# Nanobody variants against a Bacteroidota DUF1735 domain-containing protein

The starting design was a nanobody (VHH) that sat mainly on a loop of its target, a DUF1735 domain-containing protein from Bacteroidota. All structures and effects on binding were computed from a model's assessment of the interface, not measured.

Target sequence: MAITLWSACKKDYPVDEDGLLITSRTECYVSNFELLGTDYVTVRTKAAVIDTLAQTIRVEVFNGTDLKNLYPQFSLITDAKLDPKIVGKVDFSNLASPKVWTVVSGNRQVRKPYTVYITVQPR

Starting nanobody: QLQLVESGGGLVQAGGSLRLSCTASGSADYMGWFRQGPGKEREFVASIRVSDGIAYYVDSVKGRFTISRDNAKNTLYLQMNSLKSEDTAVYYCAAYTYSGTFRARHWGKGTRVTVSS

Computed backbone of the complex, before any changes:
């Protein structure tokens, strides 16, 4: 319908369960991953390595990092969201059990889990 | 060695304001303020990422304190408004420098702030 934008675009746009607009975008990936300590300074020794095919994020952190009190920050492709949401600090101290967050596309139809692997810089 | 020199501490009545300064002898990637109150451990107050000026604050100072930086002068500021007795502490400037995979945190000597009722 050439005029679909006229009738549907303003007050009938669907929102998801988080109140975020559902769009037509299908892209579903992480573009950056930051990890901050309690001083809000990066604990990464270098940029995270993100593999969008394997759906993995590999992060090296400084030796002595307090792994129980970290603030992860995902940068996602336009209109994507993260499931579950991150609320406050995250405990990464169990390195043997990597954490998984799912990226959900703008149209909410594509879901791709990303596994976050943390390594600690050797002494 | 990166040197940090703080100034601006003093005695102030509750509800008053102070502005702390910290001049760095060279570049840093992050800068911030910590404080150590009587009988307490040193705690985070505020930080700023030098590359883009994004600032972070501990909850107890949000809305009252403002961290800022003058890049040309390599000087960090902490504007402290609506001061409370619990803000009494020695305030330390911190700076973080990165070289490859090495990070160093540098401390100033501190400046004392006393808030009287």
């Amino acid at each position: 319908m050439a005029i679909t934008l006229w009738s549907a675009c303003k007050k009938d746009y669907p929102v998801d369960e988080d109140g975020l607009l559902i769009t037509s975008r299908t892209e579903c990936y992480v573009s950056n991953f930051e990890l901050l300590g309690t001083d809000y300074v990066t604990v990464r020794t270098k940029a995270a390595v993100i593999d969008t095919l394997a759906q993995t994020i590999r992060v090296e952190v400084f030796n002595g990092t307090d792994l129980k009190n970290l603030y992860p920050q995902f940068s996602l492709i336009t209109d994507a969201k993260l499931d579950p949401k991150i609320v406050g600090k995250v405990d990464f101290s169990n390195l043997a059990s990597p954490k998984v967050w799912t990226v959900v596309s703008g149209n909410r139809q594509v879901r791709k889990p990303y596994t976050v692997y943390i390594t600690v810089q050797p002494r | 060695q990166l040197q940090l020199v703080e100034s601006g501490g003093g005695l102030v009545q509750a509800g008053g304001s102070l502005r702390l300064s910290c001049t760095a002898s060279g570049s840093a990637d992050y800068m911030g303020w910590f404080r150590q109150g009587p009988g307490k451990e040193r705690e985070f107050v505020a930080s700023i990422r030098v590359s883009d000026g994004i600032a972070y604050y501990v909850d107890s100072v949000k809305g009252r304190f403002t961290i800022s930086r003058d890049n040309a002068k390599n000087t960090l500021y902490l504007q402290m408004n609506s001061l409370k007795s619990e803000d009494t502490a020695v305030y330390y400037c911190a700076a973080y420098t990165y070289s490859g995979t090495f990070r160093a945190r540098h401390w100033g000597k501190g400046t004392r702030v006393t808030v009287s009722s």

Numbering runs sequentially along each chain and follows no antibody scheme. The nanobody surrounded the target loop from Asp39 to Thr42 with aromatic side chains and hydrogen bonds. It also reached target Leu36 on a strand, along with Thr45, Phe62 and Gln121.

## Around target Tyr40 and Val41

The first candidate changed binder tyrosine 30 to alanine and tyrosine 56 to aspartate. Tyr30 had rested on target Val41 and Thr42, and Tyr56 on Leu36 and Tyr40. The result was a far poorer predicted binder, with no reliable placement on the target. Losing either ring could have removed important packing.

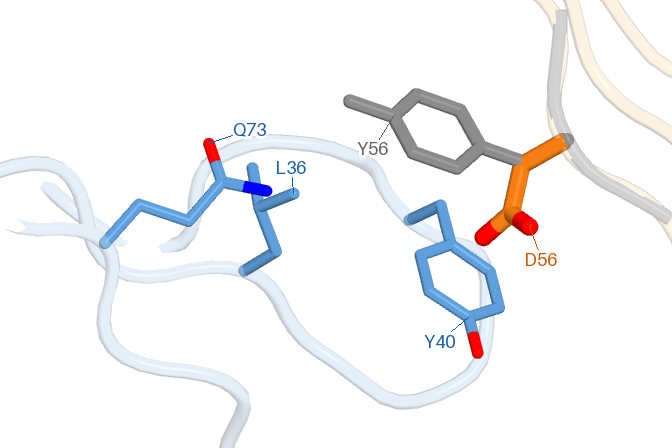
Tyrosine 56 to aspartate, overlaid on the earlier pose, with the old side chain gray, the new one orange and target Leu36, Tyr40 and Gln73 blue. Throughout, dashed lines are the polar contacts of just the one model drawn; a bond that most other predictions lack is treated as absent in the text.

Next came serine 47 to isoleucine with tyrosine 56 to isoleucine. Ser47 had hydrogen-bonded to the backbone of target Asp39, while Tyr56 covered Leu36 and Tyr40. By the model, this candidate was much less likely to bind, and its pose was uncertain. Isoleucine offers neither a hydroxyl nor a flat ring, so either mutation could have been responsible.

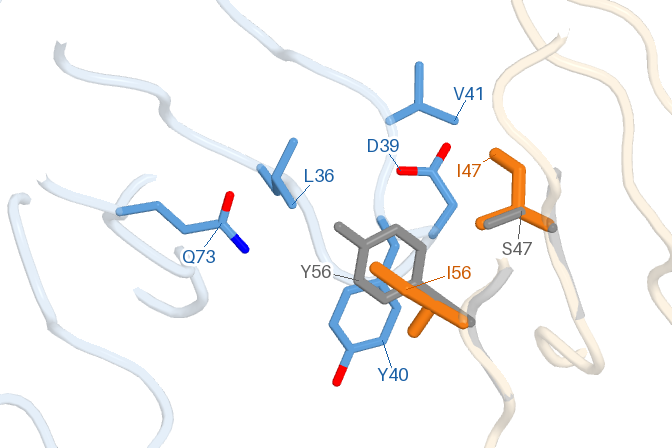
Serine 47 and tyrosine 56 to isoleucine, overlaid on the earlier pose near target Leu36, Asp39 and Tyr40.

## Target Phe62 and the adjoining loop

Tyrosine 56 to phenylalanine, over target Leu36 and Tyr40, was paired with arginine 103 to valine. Arg103 had hydrogen-bonded to the target's Thr42 backbone and lain against Phe62. Predicted binding became far less likely, and no dependable complex emerged. Valine lacks arginine's reach and polar tip, although the missing Tyr56 hydroxyl may also have mattered.

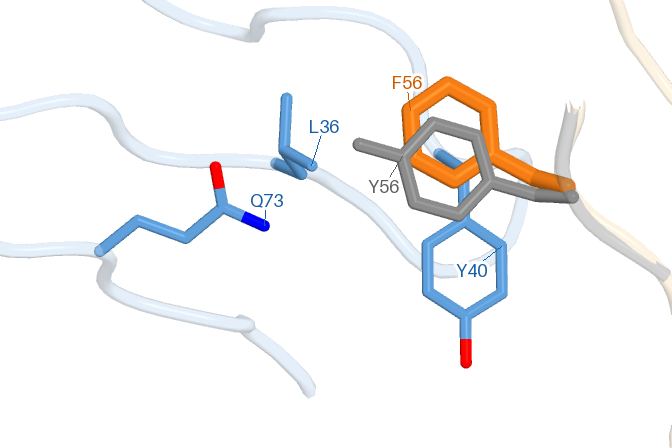
Tyrosine 56 to phenylalanine, overlaid on the earlier pose near target Leu36, Tyr40 and Gln73.

Phenylalanine 102 to lysine replaced a ring that only grazed target Phe62. This gave a better predicted binder, which became the best design so far. Lys102 made no lasting target contact, so its contacts did not explain the gain.

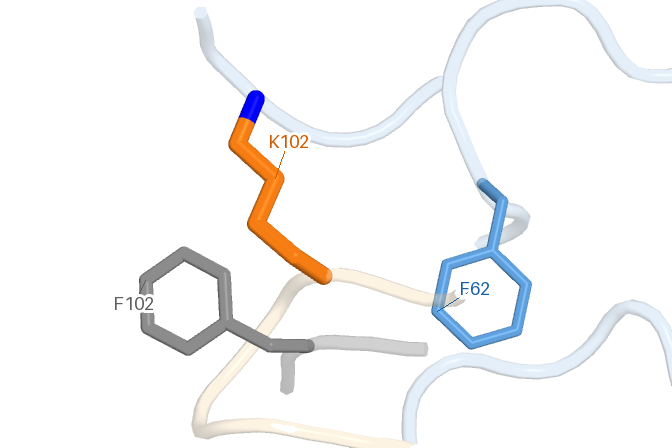
Phenylalanine 102 to lysine, shown with target Phe62.

## Packing from target Leu36 to Phe62

With Lys102 retained, tyrosine 30 to methionine altered the residue lying on target Val41 and Thr42. The model judged this candidate far less likely to bind and could not place it with confidence. A flexible, nonpolar chain apparently could not stand in for tyrosine.

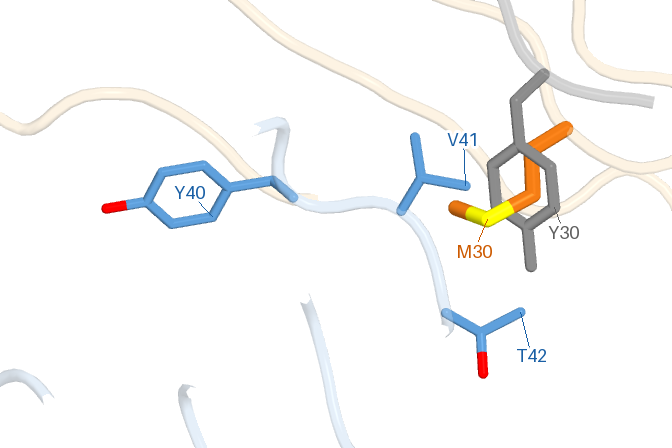
Tyrosine 30 to methionine, with target Tyr40, Val41 and Thr42.

Another candidate combined tyrosine 56 to isoleucine with tyrosine 98 to isoleucine. In the best design so far, Tyr56 touched target Leu36 and Tyr40 and hydrogen-bonded to Gln73, while Tyr98 leaned on Phe62. The pair made a much poorer predicted binder. Its pose was unresolved, perhaps because branched side chains fitted these surfaces less well than rings.

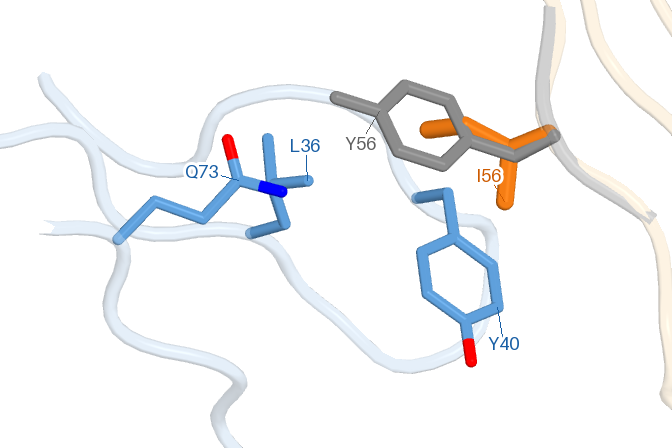
Tyrosine 56 to isoleucine, overlaid on the earlier pose near target Leu36, Tyr40 and Gln73.

Tyrosine 56 to isoleucine was then made alone, at the same contact with target Leu36, Tyr40 and Gln73. Binding was again far less likely by the model, with no trustworthy pose. This mutation was therefore sufficient for a large loss, probably because it removed both ring packing and a hydrogen bond.

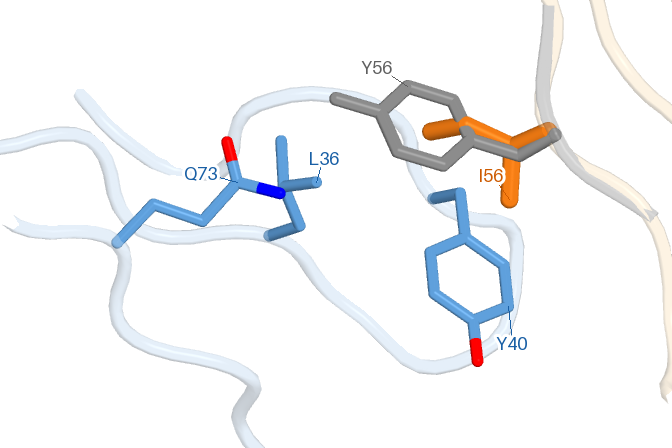
The single mutation of tyrosine 56 to isoleucine, overlaid on the earlier pose beside target Leu36, Tyr40 and Gln73.

## The edge at target Phe62 and Gln121

Tyrosine 98 to phenylalanine came with threonine 101 to arginine. Tyr98 had contacted target Phe62, and Thr101 had hydrogen-bonded to Gln121 through both backbone and side chain. The candidate was a better predicted binder, and both mutations were carried forward. Phe98 lay against target Thr42 as well as Phe62, while Arg101 kept only the backbone bond. The less polar ring may have fitted better, but neither mutation was made separately.

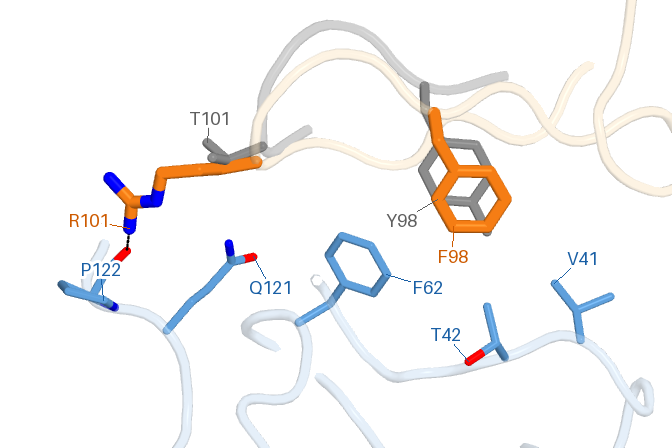
Tyrosine 98 to phenylalanine and threonine 101 to arginine, with target Thr42, Phe62 and Gln121.

## Along the target loop from Asp39 to Thr42

On that background, tyrosine 30 to leucine was combined with arginine 101 to alanine. Tyr30 had covered target Val41 and Thr42, and the Arg101 backbone had bonded to Gln121. The model found binding far less likely and gave no clear arrangement. Because alanine can still make a backbone bond, the lost tyrosine was the likelier cause.

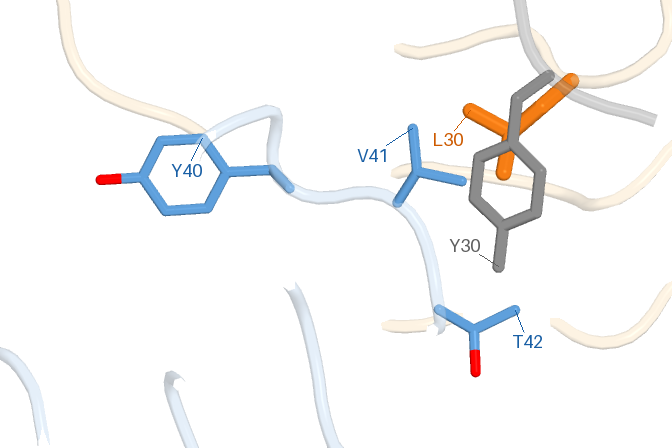
Tyrosine 30 to leucine, with target Tyr40, Val41 and Thr42.

Tyrosine 30 to aspartate and serine 47 to glycine changed, respectively, the ring on target Val41 and Thr42 and the hydroxyl bonded to the Asp39 backbone. A far poorer predicted binder resulted, without a credible pose. A charge beside nonpolar Val41, lost packing or the missing hydrogen bond could each have contributed.

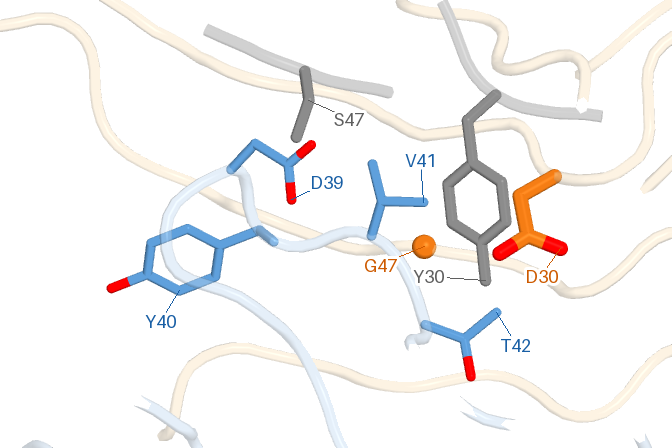
Tyrosine 30 to aspartate and serine 47 to glycine, with target Asp39 through Thr42.

The next mutations were tyrosine 96 to isoleucine and arginine 103 to isoleucine. Tyr96 had hydrogen-bonded to target Asp39 and pressed against it and Val41, while Arg103 linked the Thr42 backbone and Phe62. This candidate was much less likely to bind, by the model, and could not be positioned reliably. Neither isoleucine could supply the original side-chain hydrogen bond, which may explain the loss.

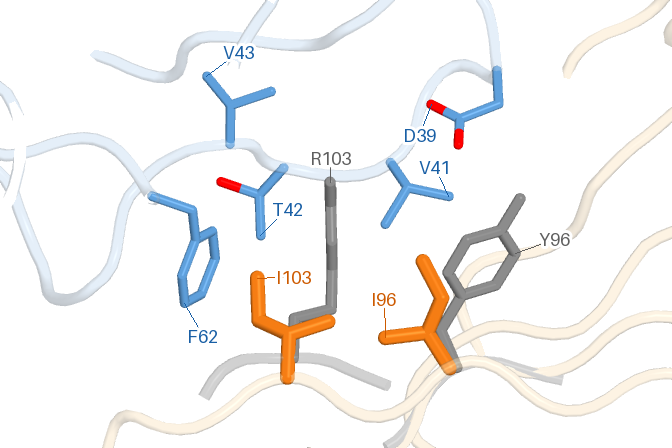
Tyrosine 96 and arginine 103 to isoleucine, overlaid on the earlier pose near target Asp39, Val41, Thr42 and Phe62.

Tyrosine 96 to glycine and arginine 103 to tryptophan revisited those contacts with target Asp39, Val41, Thr42 and Phe62. This too was a far poorer predicted binder of uncertain placement. Glycine probably left a gap, and bulky tryptophan may have fitted badly where a slender chain had been.

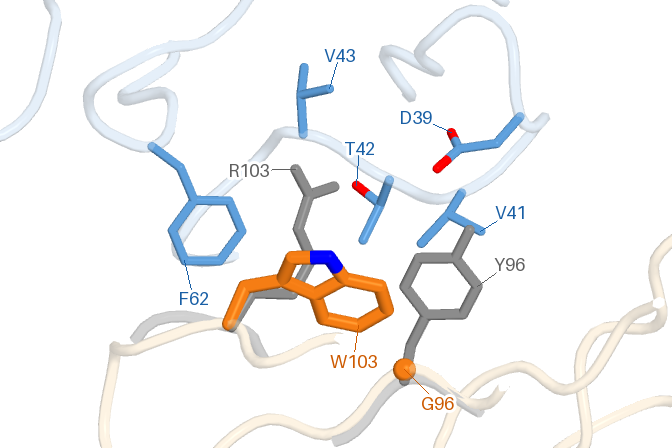
Tyrosine 96 to glycine and arginine 103 to tryptophan, overlaid on the earlier pose near target Asp39, Val41, Thr42 and Phe62.

Tyrosine 30 to leucine then accompanied phenylalanine 98 to tryptophan. Both original rings had touched target Thr42, with Tyr30 also on Val41 and Phe98 on Phe62. Modelled binding was far less likely, and no convincing complex formed. The loss matched every other Tyr30 replacement, leaving the effect of Trp98 unknown.

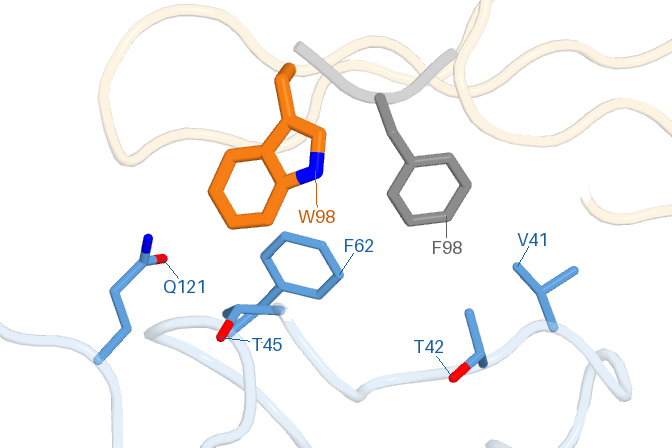
Phenylalanine 98 to tryptophan, with target Val41, Thr42 and Phe62.

## Beside target Gln121 and Thr42

Glycine 100 to tyrosine was paired with arginine 101 to glycine. Gly100 had no consistent target contact, and Arg101 had bonded to target Gln121 through its backbone. The model rated the candidate about equally likely to bind, and it was not kept. Tyr100 found no stable partner and Gly101 preserved the bond, which probably explained the similar result.

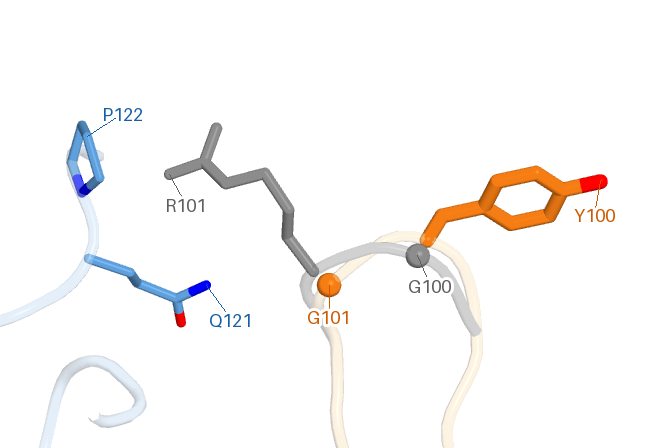
Glycine 100 to tyrosine and arginine 101 to glycine, with target Gln121 and Pro122.

Aspartate 29 to arginine came with arginine 103 to lysine. Asp29 had made no persistent contact, whereas Arg103 engaged the target's Thr42 backbone and Phe62. This better predicted binder became the best design so far. Lys103 kept both interactions, and Arg29 just brushed target Thr42. The charge reversal or a better fit of lysine may have helped, but the contacts did not settle which.

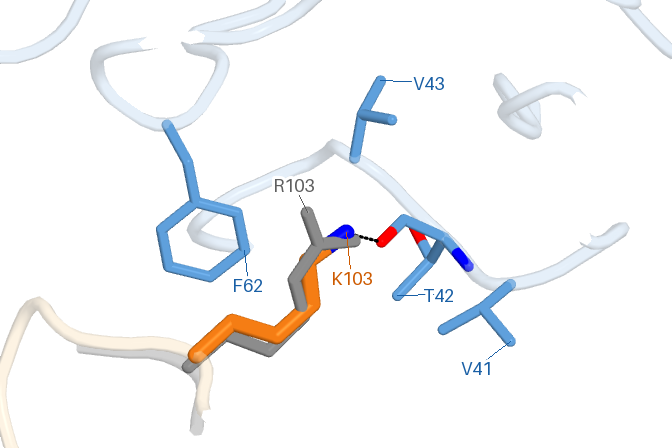
Arginine 103 to lysine, with target Val41, Thr42, Val43 and Phe62.

Arginine 101 to glycine was also made alone, at the backbone bond to target Gln121. It was about as good a predicted binder, so Arg101 stayed. Gly101 held the same bond, suggesting that the arginine side chain contributed little.

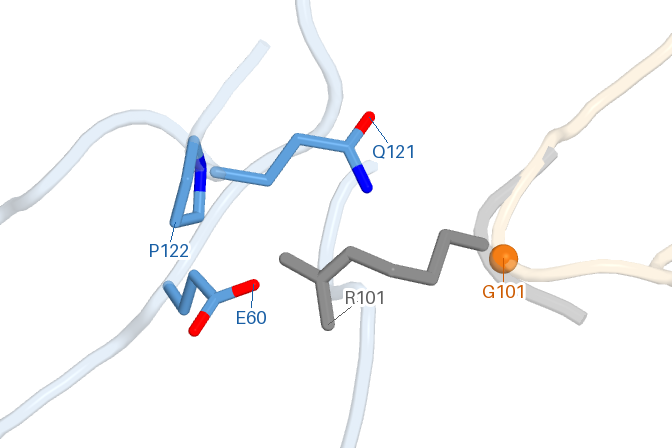
Arginine 101 to glycine, with target Glu60, Gln121 and Pro122.

## The whole interface

The best design overall carried aspartate 29 to arginine, tyrosine 98 to phenylalanine, threonine 101 to arginine, phenylalanine 102 to lysine and arginine 103 to lysine. It was a far better predicted binder than the start. Its confidently modelled interface also included a salt bridge from binder Arg105 to target Asp39.

Final nanobody: QLQLVESGGGLVQAGGSLRLSCTASGSARYMGWFRQGPGKEREFVASIRVSDGIAYYVDSVKGRFTISRDNAKNTLYLQMNSLKSEDTAVYYCAAYTFSGRKKARHWGKGTRVTVSS

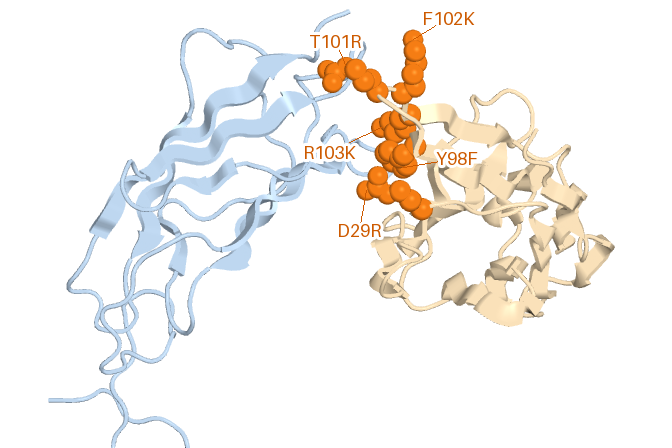
The final complex, with the target pale blue, the binder pale orange and the side chains that differ from the start as orange spheres.

The predictions favored aromatic packing around the target's Asp39 to Thr42 loop. The evidence was firmest for binder Tyr30 on target Val41 and Thr42, and binder Tyr56 on Leu36, Tyr40 and Gln73, where single nonaromatic replacements caused large predicted losses. Binder Phe44, Ser47, Tyr96 and Arg105 met target Asp39 with rings, hydroxyls and a positive charge, although none was mutated alone.

Near target Phe62, the favored designs had phenylalanine at binder position 98, lysine at 102 and a long, positively charged side chain at 103 that reached the Thr42 backbone. Position 101 appeared to need only its backbone bond to target Gln121. The predictions disfavored trading the contacting tyrosines for small, aliphatic or acidic residues, as well as combinations that removed the hydrogen-bonding groups at binder positions 47, 96 or 103.